How does a helix get a grip on a patch of greasy side chains mixed with polar and charged ones? It has to cover the hydrocarbon closely without leaving those polar groups cut off from water and short of a partner. That is the problem posed by our target, a bacterial DUF2267 domain-containing protein.

Here is the target: MSATGLEVFDTTIHKTHSWLKEIMETLGIEDRHRAYMALRAVLHALRDRLTVEETAQLAAELPMLIRGLFYEGWDPTGKPLKERHKEAFLAHVARELKTPSGPALDPEAATRAVFKVLSQKVSQGEIRDVLNLLPKEIRELWLQG

And here is our starting minibinder, 63 residues long: MSDEEEEEEDRELEGELADLERRLEERKGNEDPATYAIIEQIIIIKLWLIASRRDRAFRRARR

A model of the two together, with the target as the first chain:
């Protein structure tokens, strides 16, 4: 039972678990915490390559907890990042995937899994808008997966 | 719900967060289910507040 007692918290927790389950299935893992880390890392790397306006538009289609995660630590100054290569994107993901316990997930696999769940859960129009803003190499991680 | 009502809701959640953080500090060193439940509730409220405040800030910027 939630200490707050708010039904909206129960709903967003359920939606968050559904997203994590899809990521776990795609990655073939049983560790929900690792799926959470993948979601966080990839959303942050993606967010930093969007304009402020597109970040807000994508966020509006995310469940409340995932939206909070997406915004966590966001500094809109200097965004979108001007780096165009997928290696920089994957390095960002890798930095956020690091953990002292156990082997880290492969950043490219994590990226593709999170992009897949975004395509499943977010409207096609919004996904198309996001893809049109991304550098070609990053867009290909989404489409060529 | 108006921006003012959302801000009041946020303040109520901040009060709950402060209470949970105090209770967590009182339990420092315990690794039982009750302590982990408090940690989970803290995380949920923090993420909710981040989203709520950012959404409201964007609405105000458009006015």
């Amino acid at each position: 039972m939630s200490a707050t007692g708010l039904e909206v918290f129960d709903t967003t927790i359920h939606k968050t678990h559904s997203w994590l389950k899809e990521i776990m299935e795609t990655l073939g893992i049983e560790d929900r915490h690792r799926a959470y880390m993948a979601l966080r890392a990839v959303l942050h790397a993606l967010r930093d390559r969007l304009t402020v306006e597109e970040t807000a538009q994508l966020a509006a289609e995310l469940p409340m907890l995932i939206r909070g995660l997406f915004y966590e630590g966001w500094d809109p100054t200097g965004k979108p990042l001007k780096e165009r290569h997928k290696e920089a994107f994957l390095a960002h993901v890798a930095r956020e995937l690091k953990t002292p316990s156990g082997p880290a997930l492969d950043p490219e696999a994590a990226t593709r899994a999170v992009f897949k769940v975004l395509s499943q859960k977010v409207s096609q129009g919004e996904i198309r808008d996001v893809l049109n803003l991304l550098p070609k190499e990053i867009r290909e991680l989404w489409l060529q997966g | 719900m108006s921006d003012e009502e959302e801000e009041e809701e946020d303040r109520e959640l901040e009060g709950e967060l402060a209470d949970l953080e105090r209770r967590l500090e009182e339990r420092k060193g315990n690794e039982d289910p009750a302590t982990y439940a408090i940690i989970e509730q803290i995380i949920i409220i923090k993420l909710w507040l981040i989203a709520s405040r950012r959404d409201r800030a964007f609405r105000r910027a458009r006015r």

Every structure and every change in binding you will hear about comes from a prediction, with nothing measured.

At the start, the binder's second helix lays Ile44, Leu47, Trp48, Ile50, Ala51, Arg54, Asp55 and Phe58 along the target, and its first helix adds Leu13. Each trial edits the best binder so far, which I'll call the parent.

We begin with Glu16 to Asn and Phe58 to Val, and predicted affinity decreases. In the parent, Glu16 only grazes target Ala3, while Phe58 rests against target Val52, Ala56, Tyr71 and Trp74. The model cannot place the variant with confidence. Valine may be too short for that patch, though we can't separate the two edits.

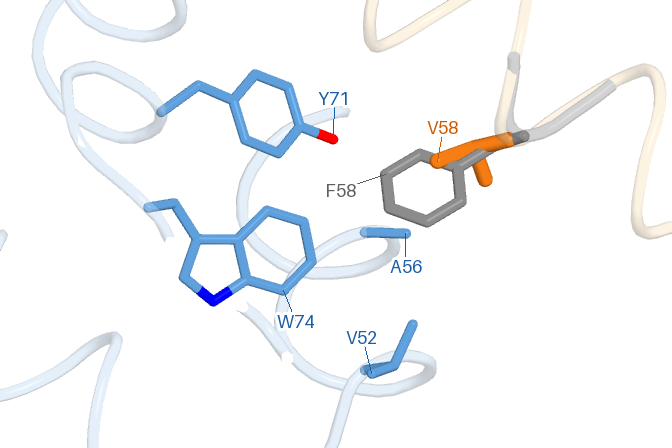
Phe58 to Val, with the old side chain in gray, the new one in orange, and target Val52, Ala56, Tyr71 and Trp74 in blue. Dashes in these pictures mark polar contacts in a single prediction; a bond that most other predictions lack is treated as absent in the text.

The second trial pairs Leu20 to Trp with Trp48 to Ala, and is predicted to impair binding. Leu20 has no lasting contact, but Trp48 spans target Val8, Phe9, Thr12 and Met64. No reliable complex emerges, plausibly because a methyl group leaves most of that surface uncovered.

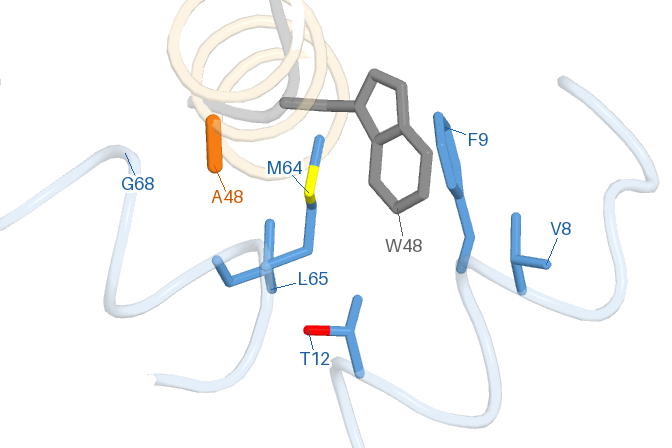
Trp48 to Ala, laid onto the parent's pose, near target Val8, Phe9, Thr12 and Met64.

With Glu16 to Ile and Ala51 to His, computed binding goes down. Ala51 sits against target Met64 and Arg67, where an imidazole ring may not fit. The variant's placement is uncertain, so crowding is only an inference.

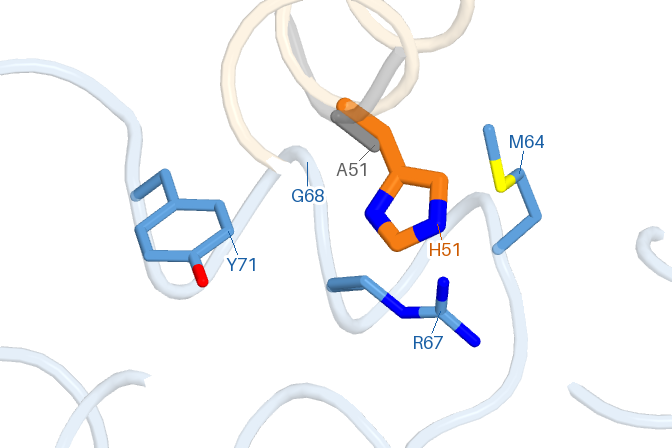
Ala51 to His, laid onto the parent's pose, near target Met64, Arg67, Gly68 and Tyr71.

Next comes Trp48 to Tyr alone, which is predicted to bind worse and has no dependable bound structure. Tyrosine is still aromatic, but its smaller ring and polar hydroxyl probably suit the surface around target Phe9 and Met64 less well than a broad indole.

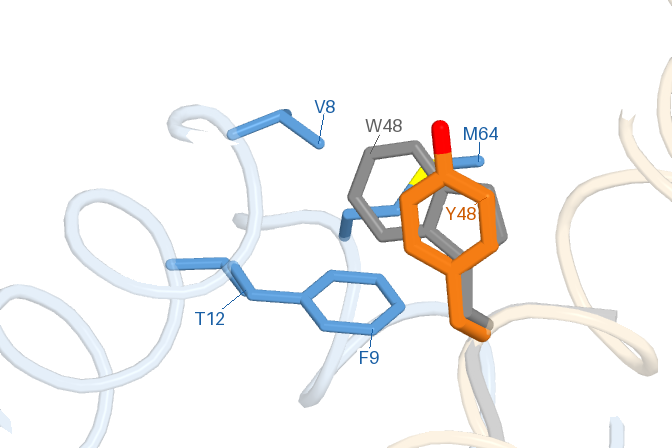
Trp48 to Tyr beside target Val8, Phe9, Thr12 and Met64.

Glu16 to Asp with Leu47 to Gly is less likely to bind, by the model. Leu47 leans on target Leu69, and the variant finds no clear position. Glycine removes that side chain and tends to loosen helices, although the other edit may contribute.

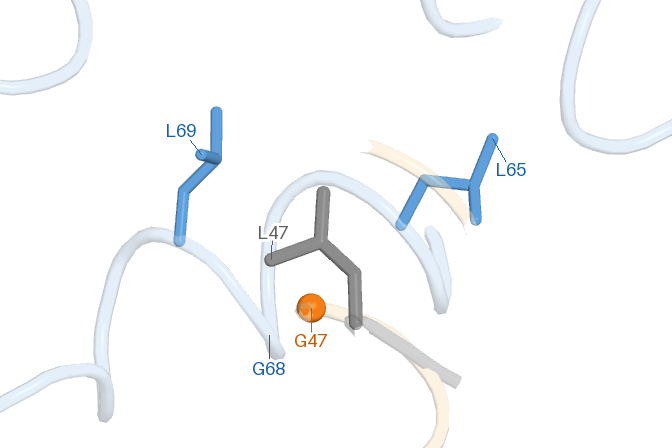
Leu47 to Gly beside target Leu65, Gly68 and Leu69.

In the sixth trial, Trp48 to Phe and Ala51 to Tyr, predicted affinity decreases. Both original residues touch target Met64, and the edits shrink the large one while enlarging the small one. Either could spoil the fit, and the new contacts are too uncertain to say which.

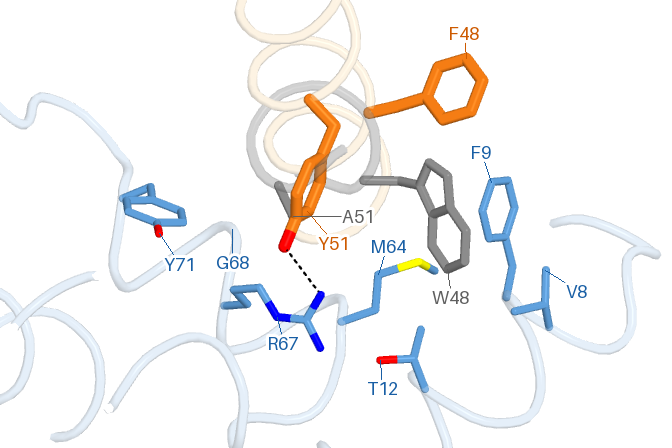
Ala51 to Tyr and Trp48 to Phe, with target residues including Phe9, Met64 and Arg67.

Asp55 to Leu is predicted to impair binding. The parent's Asp55 forms a salt bridge with target Arg67, and the variant has no convincing docked arrangement. Leucine cannot pair with a positive charge, which is the likely cost.

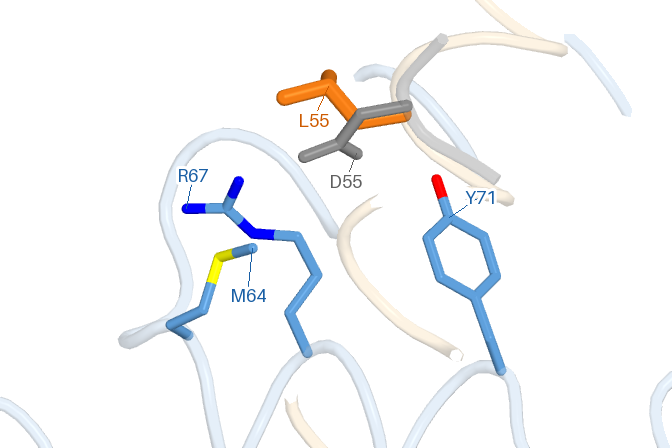
Asp55 to Leu, laid onto the parent's pose, near target Met64, Arg67 and Tyr71.

With Arg54 to Thr, computed binding goes up. Arginine lies against target Tyr71 and Trp74, whereas threonine keeps only Tyr71, so the contacts don't explain the gain. Perhaps a long, flexible, charged side chain is costly to confine here. Thr54 is carried into the new parent.

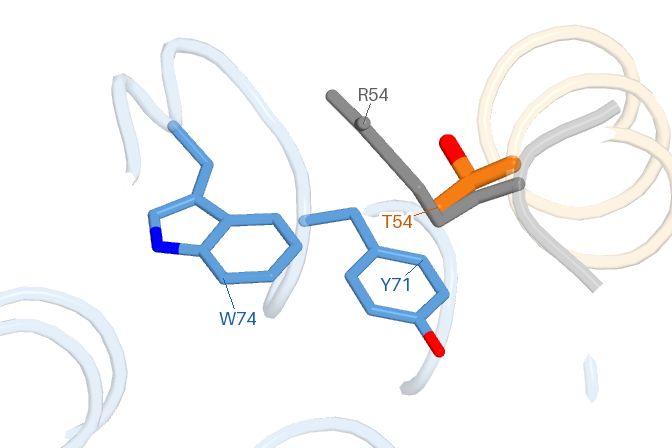
Arg54 to Thr beside target Tyr71 and Trp74.

Leu47 to Ile with Phe58 to Gly is predicted to bind far worse. In this parent, Leu47 covers target Leu65, Gly68 and Leu69, and Phe58 still reaches from target Val52 to Trp74. One edit reshapes a contact and the other deletes a ring, and either may be why the model can no longer seat the binder reliably.

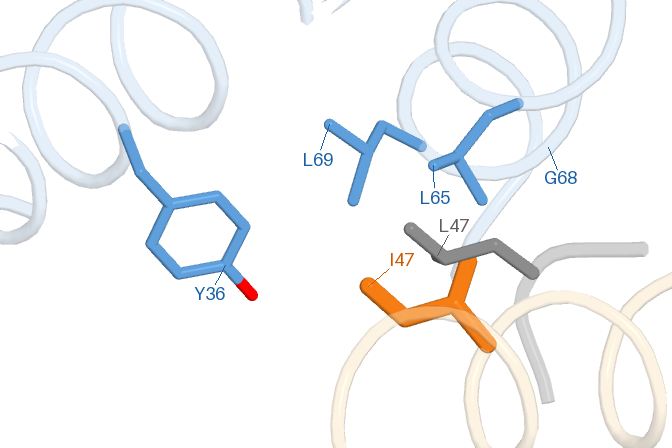
Leu47 to Ile beside target Tyr36, Leu65, Gly68 and Leu69.

The tenth trial makes Leu13 to Ala and Ile50 to Leu, and predicted affinity decreases sharply. Leu13 touches target Phe9, while Ile50 fits against target Gly68, Tyr71 and Glu72. Without a trustworthy structure for the variant, lost bulk and altered branching both remain suspects.

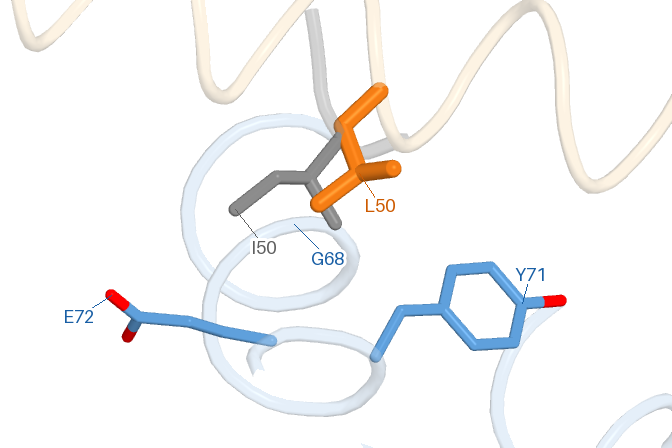
Ile50 to Leu beside target Gly68, Tyr71 and Glu72.

Glu40 to Lys with Ile50 to Val is much less likely to bind, by the model, and its placement is unresolved. Valine trims a carbon from the side chain covering target Gly68. Glu40 has no steady partner in this parent, but reversing a charge can matter at a distance.

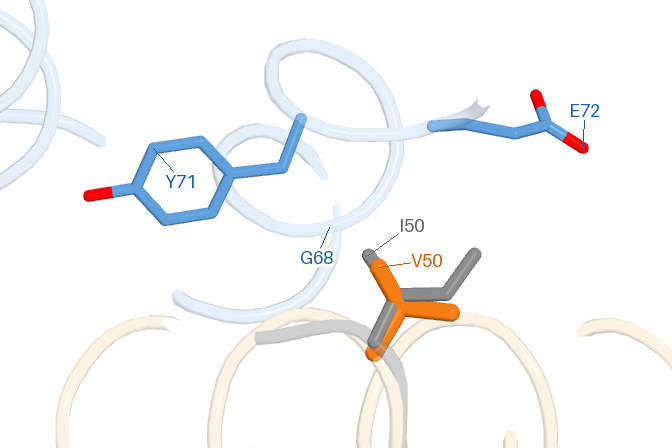
Ile50 to Val beside target Gly68, Tyr71 and Glu72.

Now take Trp48 to Leu: computed binding goes down a long way. The packing on target Val8, Phe9, Thr12 and Met64 gives way to an ill-defined complex. Since leucine is thoroughly hydrophobic, greasiness alone seems insufficient here.

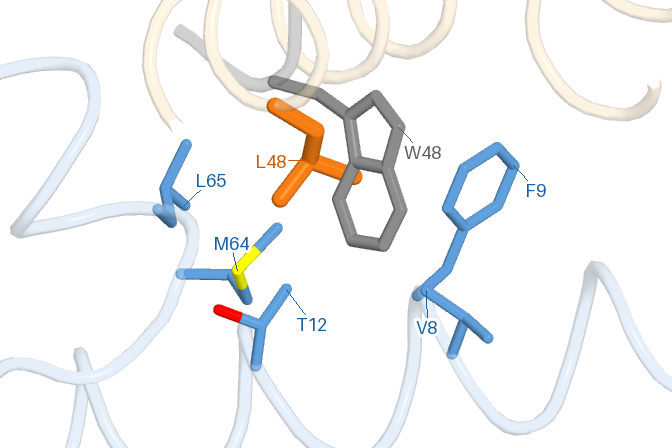
Trp48 to Leu beside target Val8, Phe9, Thr12, Met64 and Leu65.

Glu16 to Arg is predicted to improve binding. Neither side chain holds a steady contact with the target, so no direct interaction accounts for this. The binder's first helix is very acidic, and arginine might ease repulsion within it. Arg16 joins Thr54 in the parent.

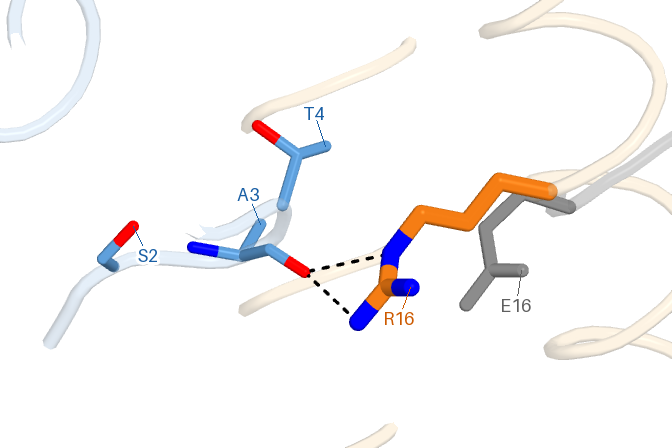
Glu16 to Arg near target Ser2, Ala3 and Thr4.

With Glu12 to Arg, predicted affinity is about unchanged. Neither residue engages the target consistently, and apparently the same charge reversal does not help everywhere on this helix. The parent keeps Glu12.

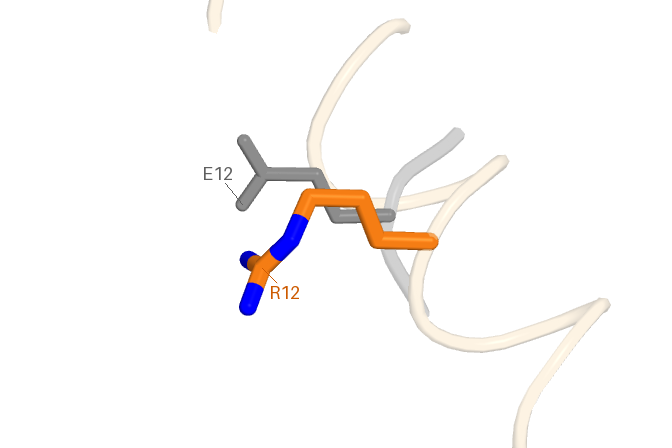
Glu12 to Arg, with no target residue close enough to draw.

Asp55 to Asn is predicted to bind far worse, leaving the model unsure where the binder sits. Asparagine has nearly the shape of aspartate and can hydrogen bond, but it cannot make the salt bridge to target Arg67. Taken with the earlier leucine, this points to the charge itself.

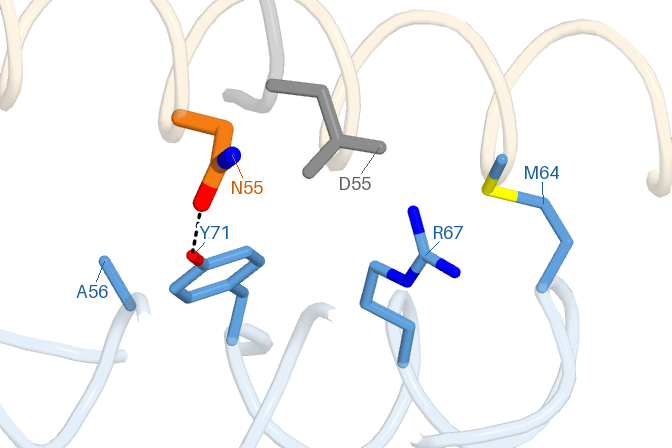
Asp55 to Asn beside target Ala56, Met64, Arg67 and Tyr71.

The sixteenth trial repeats Trp48 to Tyr on the current parent, and predicted affinity decreases steeply. Again no credible arrangement replaces the indole's packing around target Phe9 and Met64. The gains elsewhere do not appear to make tryptophan dispensable.

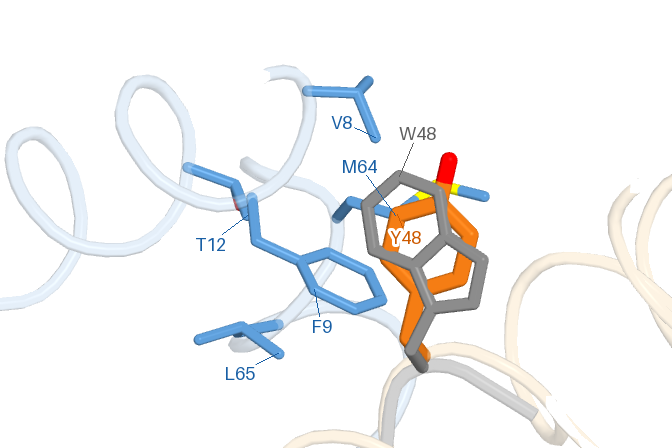
Trp48 to Tyr beside target Val8, Phe9, Thr12, Met64 and Leu65.

Ile43 to Leu with Ile44 to Tyr is more likely to bind, by the model. Ile43 only brushes target Tyr36, whereas leucine settles against it. Tyr44 keeps isoleucine's contacts with target Phe9, Ile13 and Leu65 and adds a hydrogen bond to target His17, so a ring with a polar tip seems well matched to this spot.

Elsewhere, binder Glu40 gains a salt bridge to target Arg32, binder Glu9 hydrogen bonds to the backbone of target Gly5, and binder Leu47 picks up target Leu65. We can't divide the credit, and both edits enter the parent.

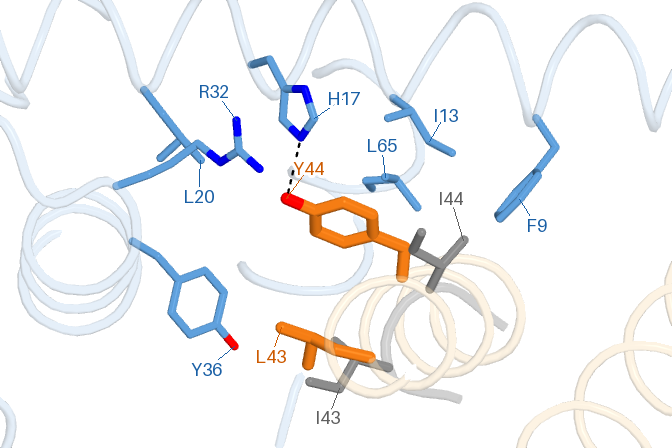
Ile44 to Tyr and Ile43 to Leu, with target residues including Phe9, His17, Arg32 and Tyr36.

With Tyr44 to Leu, computed binding goes down sharply. Leucine still touches target Phe9, Ile13 and Leu65, but the bond to target His17 is gone. The binder also loses the new contacts of Glu9, Glu40 and Leu43, though its Arg16 now meets target Leu6. This single edit suggests that tyrosine's reach and hydroxyl help seat the surrounding interface.

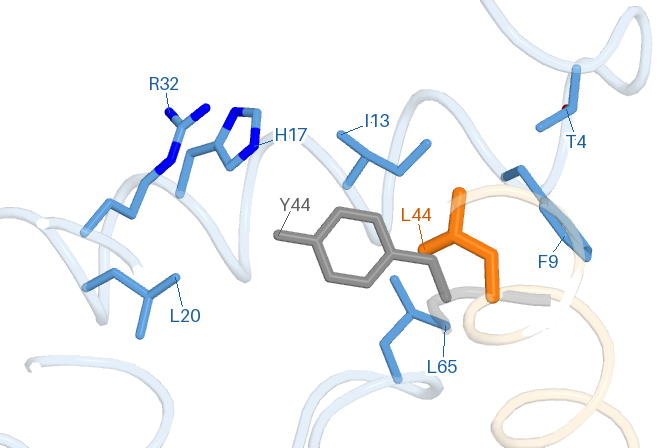
Tyr44 to Leu, with target residues including Phe9, Ile13, His17 and Leu65.

Glu12 to Arg with Phe58 to Leu is predicted to bind better. Arg12 skims target Thr4 and Gly5, where glutamate had no steady contact. Leu58 gives up target Val52 and Ala56 but keeps Tyr71 and Trp74. Meanwhile binder Thr54 reaches target Trp74, binder Asp55 gains a hydrogen bond to target Tyr71, and binder Glu9 loses its backbone bond.

Leucine may let this end of the helix settle closer. Arg12 was neutral alone, but on a different parent, so it could still contribute. Both edits are kept.

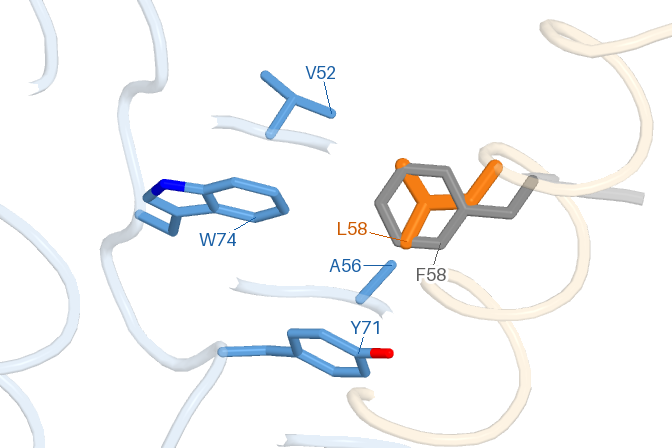
Phe58 to Leu beside target Val52, Ala56, Tyr71 and Trp74.

That gives us the best design overall, which carries Arg12, Arg16, Leu43, Tyr44, Thr54 and Leu58. It is predicted to bind far better than the start, through a confidently modelled interface.

Here is its sequence: MSDEEEEEEDRRLEGRLADLERRLEERKGNEDPATYAIIEQILYIKLWLIASRTDRALRRARR

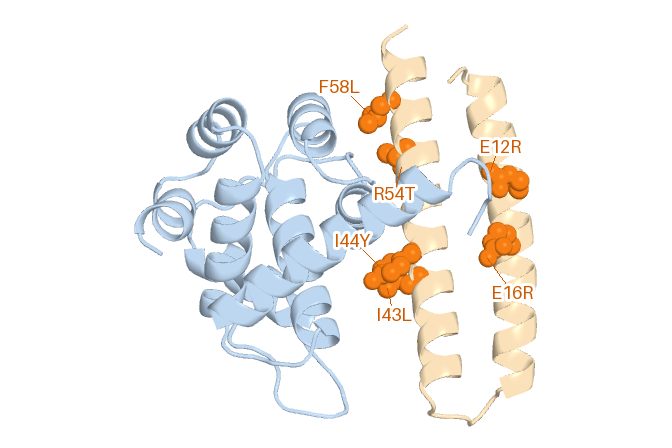
The whole final complex, with the target in pale blue, the binder in pale orange, and side chains that differ from the start as orange spheres.

So what does this target want? The predictions favor a helix with a closely fitted hydrophobic face, centered on binder Trp48 against target Val8, Phe9, Thr12, Met64 and Leu65. Around it they favor keeping the binder's Leu47, Ile50 and small Ala51, though these were changed only in paired edits.

Toward one end, they favor binder Tyr44 bonding to target His17, with Leu43 on target Tyr36 and Glu40 opposite target Arg32. Toward the other, they favor a negative charge at binder position 55 for target Arg67, with compact Thr54 and medium-sized Leu58 against target Tyr71 and Trp74. Binder Arg16, which ends up against target Met1, helps for less obvious reasons.

What they disfavor on the binder is a smaller side chain at 48, a neutral one at 55 and leucine in place of Tyr44, and, more tentatively, bulk at 51, glycine at 47, or anything as short as valine at 58.